The target is TPD1 protein homolog 1-like, from Myrtoideae.

Target sequence: MAVFSHRRLVLHGSSSECTNRDISISQSRDSSSSGIPQFIVQIVNTCAAPRCSPSGIHLHCGWFASARVVNPRRFKRLSYDDCLVNGGEALNPSQIVRFTYSNSFMYPLVFKYAKFC

Starting minibinder: MEIESARLIAVDDFHDKDHNGERRLVTVYRVRLKSGRIVFVNVLLRVEGEGLKTLKYKIIPENQ

The predicted pose of the binder on its target:
Amino acid sequence: MAVFSHRRLVLHGSSSECTNRDISISQSRDSSSSGIPQFIVQIVNTCAAPRCSPSGIHLHCGWFASARVVNPRRFKRLSYDDCLVNGGEALNPSQIVRFTYSNSFMYPLVFKYAKFC
Amino acid sequence: MEIESARLIAVDDFHDKDHNGERRLVTVYRVRLKSGRIVFVNVLLRVEGEGLKTLKYKIIPENQ
Repeated sequence: MAVFSHRRLVLHGSSSECTNRDISISQSRDSSSSGIPQFIVQIVNTCAAPRCSPSGIHLHCGWFASARVVNPRRFKRLSYDDCLVNGGEALNPSQIVRFTYSNSFMYPLVFKYAKFC
Repeated sequence: MEIESARLIAVDDFHDKDHNGERRLVTVYRVRLKSGRIVFVNVLLRVEGEGLKTLKYKIIPENQ
């Protein structure tokens, strides 16, 4: 039984703050694939907080590699399991970083850390 | 594992910030085994002069 005798009810997750959940990472296979598969990656800031644009966004990228060069201003490996998004520049609300890569399978790309406001 | 042939299909060339900027490669090879099976081999390599040293690898069956 949850009892609040000396506490206020506090809502989880403030809509005025940006968290790692506001950095949306999605991948899909390019439907025009011939030869080696191509995957489209989109990274989006969905934070609603005004003047809050997370920067220094890093992903866990593990074994990521591409048959075709990926623009390093959009996505660049810094170490085995550390890849930098957008050259470390702030990702404005609703801004999309998009790139494609080519490999035989899709690599997991997972939020690692960023500087939040 | 007995290899019939291997083809390099992807490379990520970088200077590793966790190891003093040491130049490394993350690679993917498509490997045909003498049994006829296909596997993919991910290899992390360190660039040493004109050569390469394997640091770690992972074998992935084709149906992964």

All structures and binding outcomes here are computed predictions, and none has been measured.

## Step 1: strands 1, 2 and 4

The binder takes four swaps: histidine 15 to arginine, aspartate 16 to glutamate, valine 28 to proline and isoleucine 60 to arginine. It ranks far lower, with no reliable placement on the target. In the starting design, Asp16 rests on target Ser79 and Ile60 on target Phe105, while His15 and Val28 only graze the surface. Proline lacks a backbone NH and may disrupt strand 2, though its effect is not isolated.

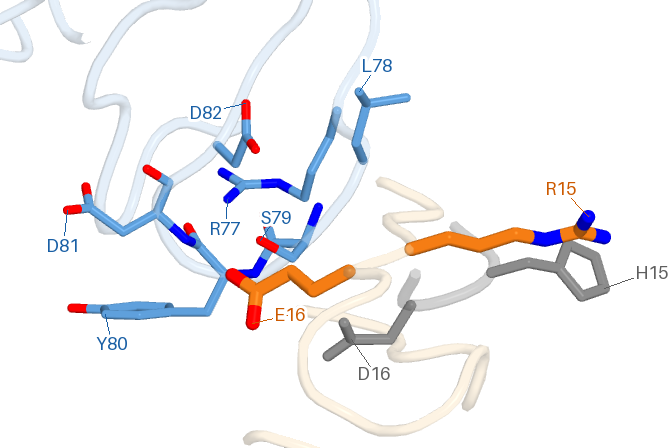
Histidine 15 to arginine and aspartate 16 to glutamate, overlaid on the earlier pose near Leu78 and Ser79, with old side chains gray, new ones orange and target residues blue. These views use one predicted model apiece and draw its polar contacts as dashes; the description keeps to bonds found in a majority of the models.

## Step 2: across the sheet

With valine 26 to asparagine, phenylalanine 40 to tyrosine, lysine 56 to asparagine and isoleucine 60 to leucine, the modelled interface deteriorates sharply. The binder shifts. Residue 26 leaves target Trp63 and Arg77 to hydrogen-bond with target Gln42, and residues 40 and 60 abandon target Phe105. Binder residues 44, 56 and 58 also lose Trp63, suggesting that the new contacts poorly replace those on the two aromatic rings.

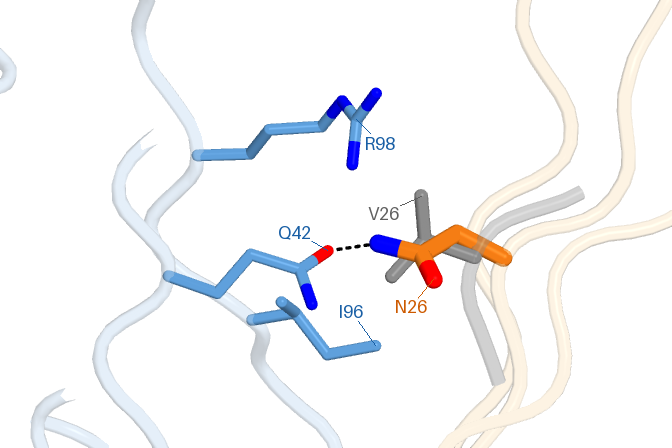
Valine 26 to asparagine near target Gln42, Ile96 and Arg98, with the old binder overlaid on the new pose.

## Step 3: positions 14 and 42

Swapping phenylalanine 14 to isoleucine and asparagine 42 to phenylalanine is predicted to weaken binding greatly. No dependable pose emerges. The starting Phe14 lies against target Arg77 and Ser79, and Asn42 against target Trp63. Losing a flat ring at one site or adding bulk at the other could be responsible.

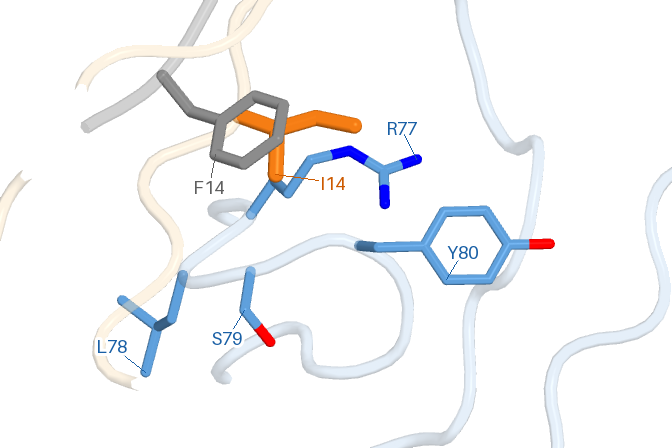
Phenylalanine 14 to isoleucine, overlaid on the earlier pose beside target Arg77 and Ser79.

## Step 4: positions 12 and 26

Aspartate 12 to glutamine and valine 26 to phenylalanine rank far lower together, leaving the docking uncertain. Neutral glutamine cannot keep Asp12's salt bridge with target Arg77. A phenyl ring may also crowd the spot where Val26 meets target Trp63 and Arg77.

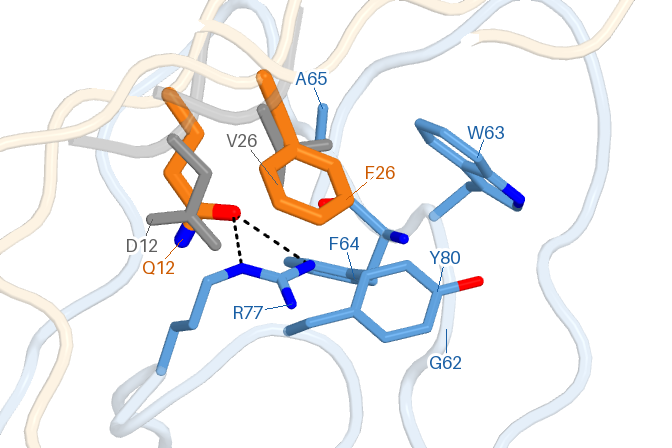
Valine 26 to phenylalanine and aspartate 12 to glutamine near target Trp63, Ala65 and Arg77.

## Step 5: four sites, including the loop

Next come alanine 10 to methionine, phenylalanine 14 to arginine, lysine 17 to glutamine and isoleucine 60 to arginine. Predicted binding weakens severely, without a trustworthy pose. Methionine needs more room than Ala10 takes against target Ala65 and Ser66, and Arg14 would bring positive charge beside target Arg77. Either could outweigh changes at the binder's loop or position 60.

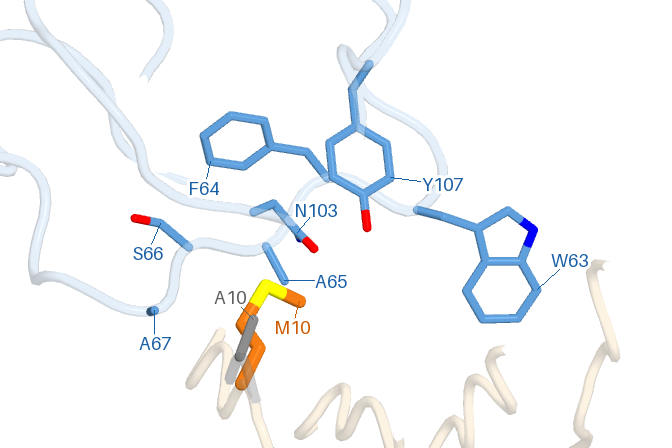
Alanine 10 to methionine, overlaid on the earlier pose near target Ala65 and Ser66.

## Step 6: strands 1 and 4

The modelled interface deteriorates badly with isoleucine 9 to methionine, alanine 10 to threonine, lysine 58 to tryptophan and isoleucine 60 to valine. The binder finds no clear seat. Threonine adds a branch beside target Ala65, and tryptophan adds bulk where Lys58 meets target Trp63, so crowding is plausible.

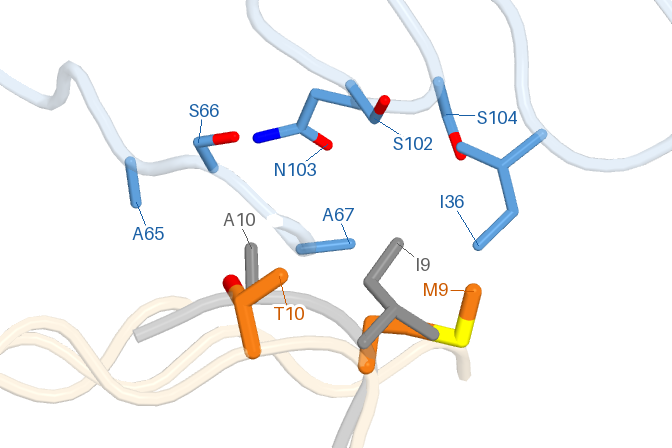
Alanine 10 to threonine and isoleucine 9 to methionine, overlaid on the earlier pose near target Ala65, Ser66 and Ala67.

## Step 7: positions 9 and 14

A variant with isoleucine 9 to serine and phenylalanine 14 to valine ranks far lower. Its pose is unresolved. Ile9 only brushes the target, so losing Phe14's broad contact with target Arg77 and Ser79 seems the likelier cause, although serine could also unsettle the strand.

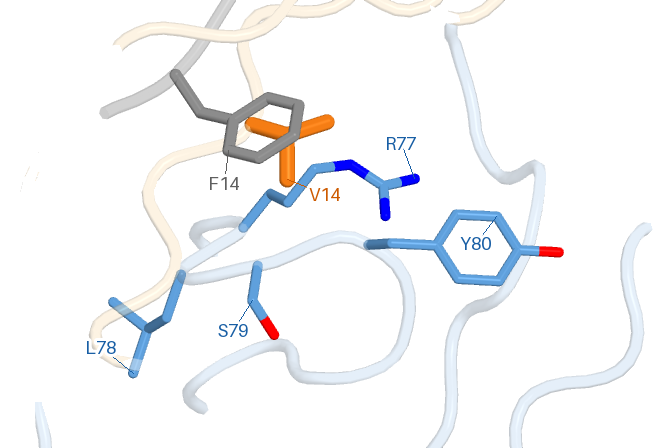
Phenylalanine 14 to valine, overlaid on the earlier pose beside target Arg77 and Ser79.

## Step 8: positions 14 and 16

Phenylalanine 14 to tyrosine and aspartate 16 to serine leave the ranking essentially unchanged. Tyr14 keeps the contacts with target Arg77 and Ser79 and adds Leu78, while Ser16 only skims that strand. Binder Asn42 gains a hydrogen bond to target Tyr107. Keeping an aromatic ring at 14 may be what preserves the fit. The starting design remains the current lead.

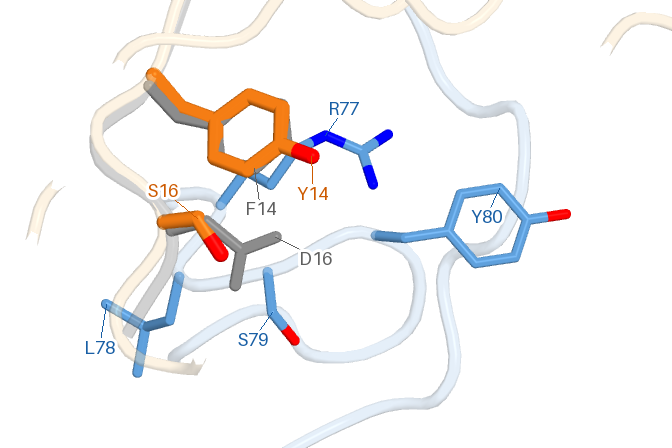
Phenylalanine 14 to tyrosine and aspartate 16 to serine along target Arg77, Leu78 and Ser79.

## Step 9: positions 15 and 42

Histidine 15 to arginine, paired with asparagine 42 to proline, is predicted to weaken binding drastically. No convincing complex forms. His15 hardly reaches target Leu78, whereas Asn42 sits on target Trp63 from strand 3, whose backbone pairing proline could break.

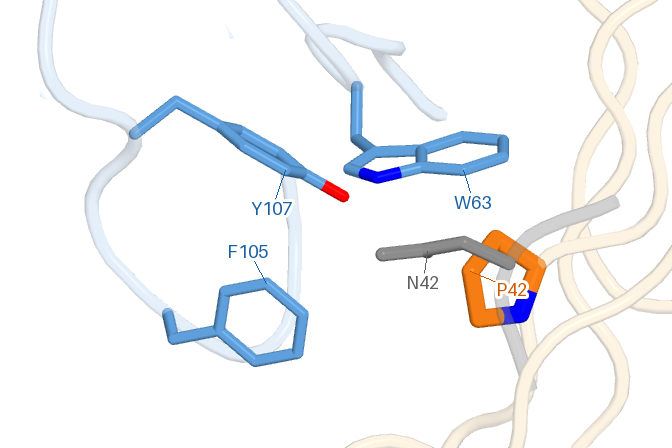
Asparagine 42 to proline, overlaid on the earlier pose near target Trp63, Phe105 and Tyr107.

## Step 10: three rings and a charge

This step combines isoleucine 9 to tryptophan, aspartate 12 to tyrosine, asparagine 42 to tryptophan and lysine 56 to glutamate. The design ranks far lower and cannot be placed with confidence. It gives up the acid that pairs with target Arg77 and alters two side chains touching target Trp63, so no single cause stands out.

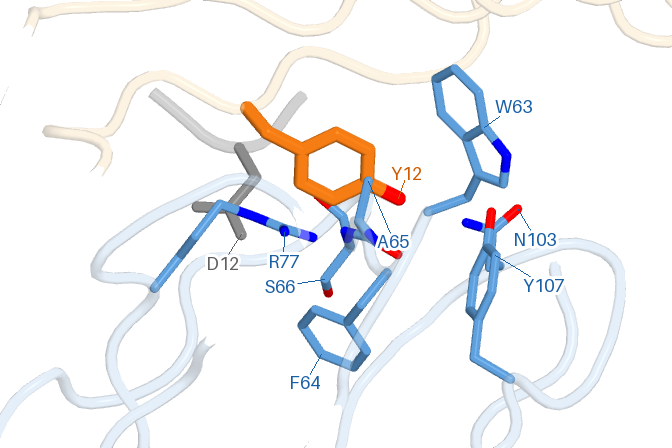
Aspartate 12 to tyrosine, overlaid on the earlier pose near target Ala65 and Arg77.

## Step 11: four hydrophobic swaps

After isoleucine 9 to methionine, aspartate 12 to isoleucine, valine 26 to phenylalanine and leucine 44 to phenylalanine, the modelled interface deteriorates steeply. The pose is again uncertain. Isoleucine cannot form the salt bridge to target Arg77, and two new rings may overfill the space Val26 and Leu44 occupy beside target Trp63.

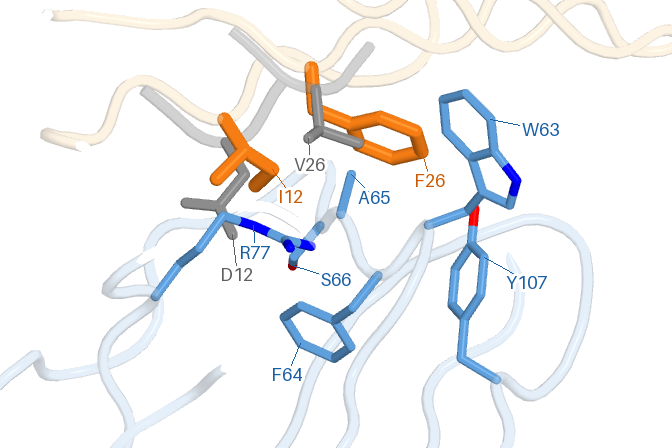
Aspartate 12 to isoleucine and valine 26 to phenylalanine, overlaid on the earlier pose near target Trp63 and Arg77.

## Step 12: positions 58 and 60

With lysine 58 to alanine and isoleucine 60 to arginine, the binder ranks higher and becomes the current lead. Ala58 still touches target Trp63, and Arg60 takes over the contact with target Phe105. Arginine's long chain and flat, charged tip can suit an aromatic ring, but the partners are unchanged and neither swap can be credited alone. Arg60 was also present in steps 1 and 5, so those losses probably involve its companions.

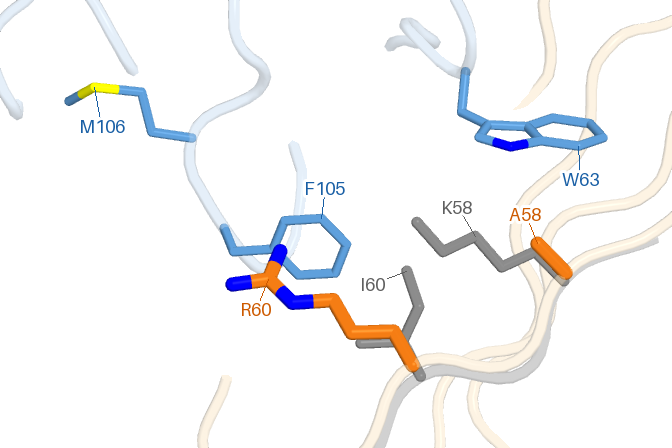
Isoleucine 60 to arginine and lysine 58 to alanine near target Trp63 and Phe105.

## Step 13: strands 3 and 4

Phenylalanine 40 to leucine, asparagine 42 to leucine, leucine 45 to phenylalanine and lysine 56 to arginine are predicted to strengthen binding. All four join the current lead. Leu42 stays on target Trp63 while giving up a hydrogen bond to target Tyr107, and Arg56, like the lysine, lies against target Trp63 and Tyr80. Leu40 keeps target Phe105 but loses Ser104, and binder Val28 now packs against Phe105 too. Residue 45 has no consistent contact before or after. A better hydrophobic fit around the rings may explain the shared gain.

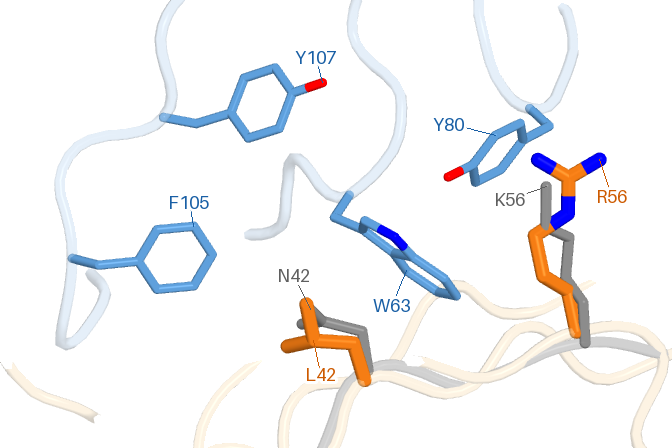
Lysine 56 to arginine and asparagine 42 to leucine among target Trp63, Tyr80, Phe105 and Tyr107.

## Step 14: positions 17 and 44

Adding lysine 17 to valine and leucine 44 to phenylalanine ranks far below the current lead. No reliable pose remains. Lys17 makes a backbone hydrogen bond with target Leu78, and branched valine might distort that loop. Phenylalanine may also be too large for Leu44's place against target Trp63 and Tyr80.

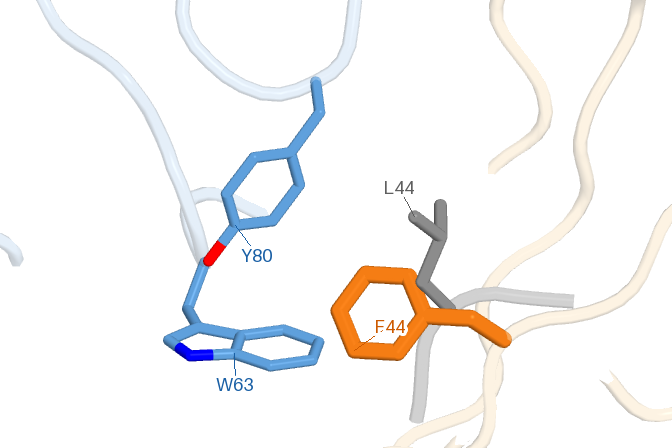
Leucine 44 to phenylalanine, overlaid on the earlier pose beside target Trp63 and Tyr80.

## Step 15: positions 16 and 26

Predicted binding weakens markedly with aspartate 16 to methionine and valine 26 to leucine, and the docking becomes doubtful. Methionine puts a long nonpolar chain where Asp16 meets target Ser79. Leucine changes both the size and branching of Val26, which may fit target Trp63 and Arg77 closely.

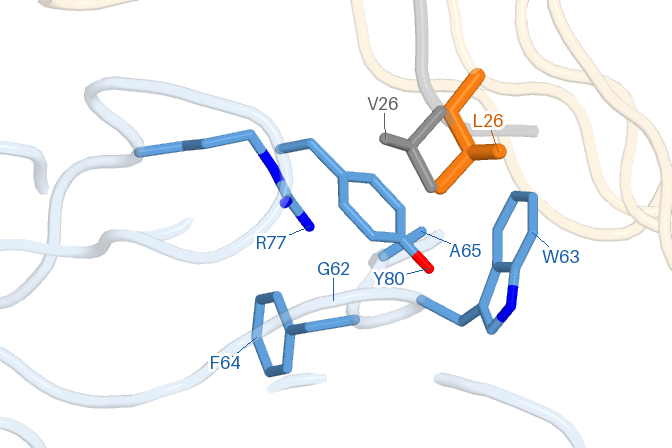
Valine 26 to leucine, overlaid on the earlier pose near target Trp63 and Arg77.

## Step 16: moving a negative charge

The swaps are aspartate 12 to glutamine and valine 26 to aspartate, and the modelled interface deteriorates heavily. There is no credible pose. An acid at 26 apparently cannot replace Asp12's salt bridge with target Arg77, and it removes valine's nonpolar surface from target Trp63.

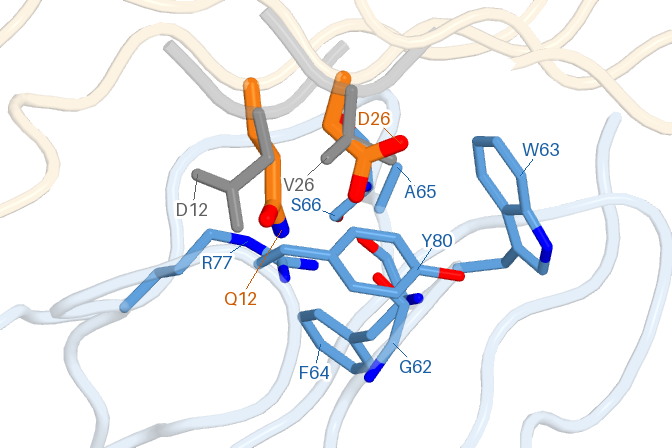
Valine 26 to aspartate and aspartate 12 to glutamine, overlaid on the earlier pose near target Trp63 and Arg77.

## Step 17: positions 10 and 62

Alanine 10 to glycine with glutamate 62 to arginine ranks far lower. Without its methyl group, residue 10 only grazes target Ala65 and Ser66, and binder Asp12 loses Ala65 as well. Residue 62 loses a faint contact with target Ser104. The looser packing along strand 1 seems the likelier cause.

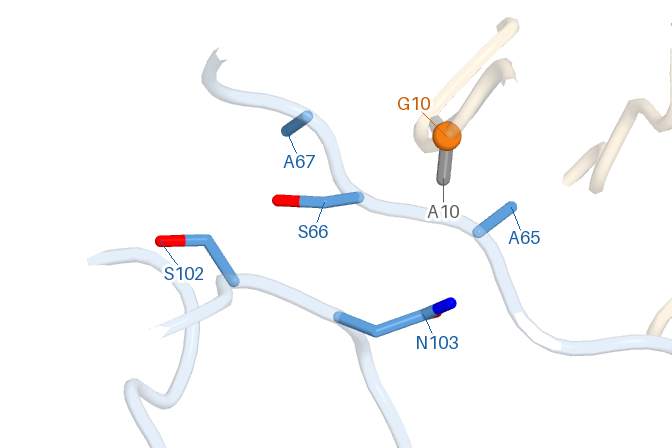
Alanine 10 to glycine beside target Ala65, Ser66 and Ala67.

## Step 18: positions 9 and 58

Isoleucine 9 to valine and alanine 58 to lysine improve the modelled interface, and both are kept. Val9 brushes the same target residues as isoleucine, and the restored Lys58 touches target Trp63 as alanine did. Binder Phe14 gains target Tyr80 and Leu40 regains target Ser104, while Val11 loses a backbone hydrogen bond to target Ser66. These small shifts do not clearly explain the gain.

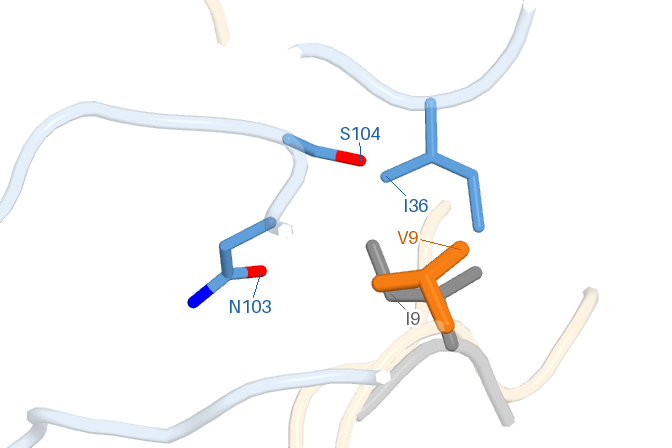
Isoleucine 9 to valine near target Ile36, Asn103 and Ser104.

## What the target wants

The best design comes from step 18, ranks far higher than the start and has a confidently predicted interface. It carries Val9, Leu40, Leu42, Phe45, Arg56 and Arg60.

Final sequence: MEIESARLVAVDDFHDKDHNGERRLVTVYRVRLKSGRIVLVLVLFRVEGEGLKTLRYKIRPENQ

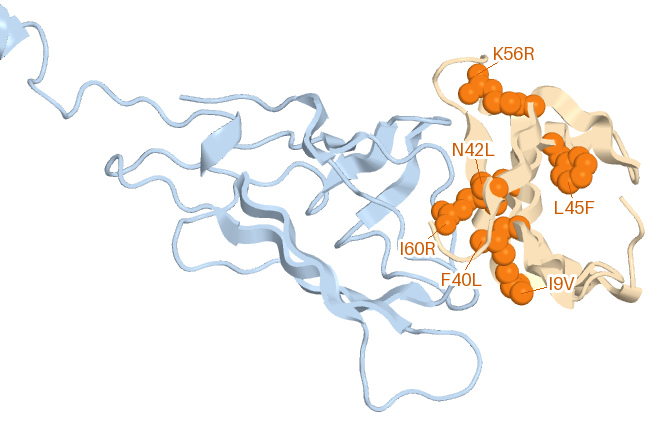
The final complex, with the target pale blue, the binder pale orange and side chains that differ from the start as orange spheres.

The predictions favor covering the target's aromatic rings with aliphatic and long basic side chains. Binder Val26, Leu42, Leu44, Arg56 and Lys58 surround target Trp63, with Arg56 also hydrogen-bonding to target Tyr80. Binder Val28, Leu40, Leu42 and Arg60 cover target Phe105.

Along strand 1, they favor a small alanine at 10 against target Ala65 and Ser66, aspartate at 12 for the salt bridge to target Arg77, and an aromatic ring at 14. In the following loop, binder Lys17 hydrogen-bonds through its backbone to target Leu78, and Asp18 hydrogen-bonds to target Ser79.

They disfavor proline in the strands, extra rings around target Trp63, loss of the ring at binder position 14, and replacement of binder Ala10, Asp12 or Val26. Every swap was tested alongside others, so these preferences are inferred from recurring patterns.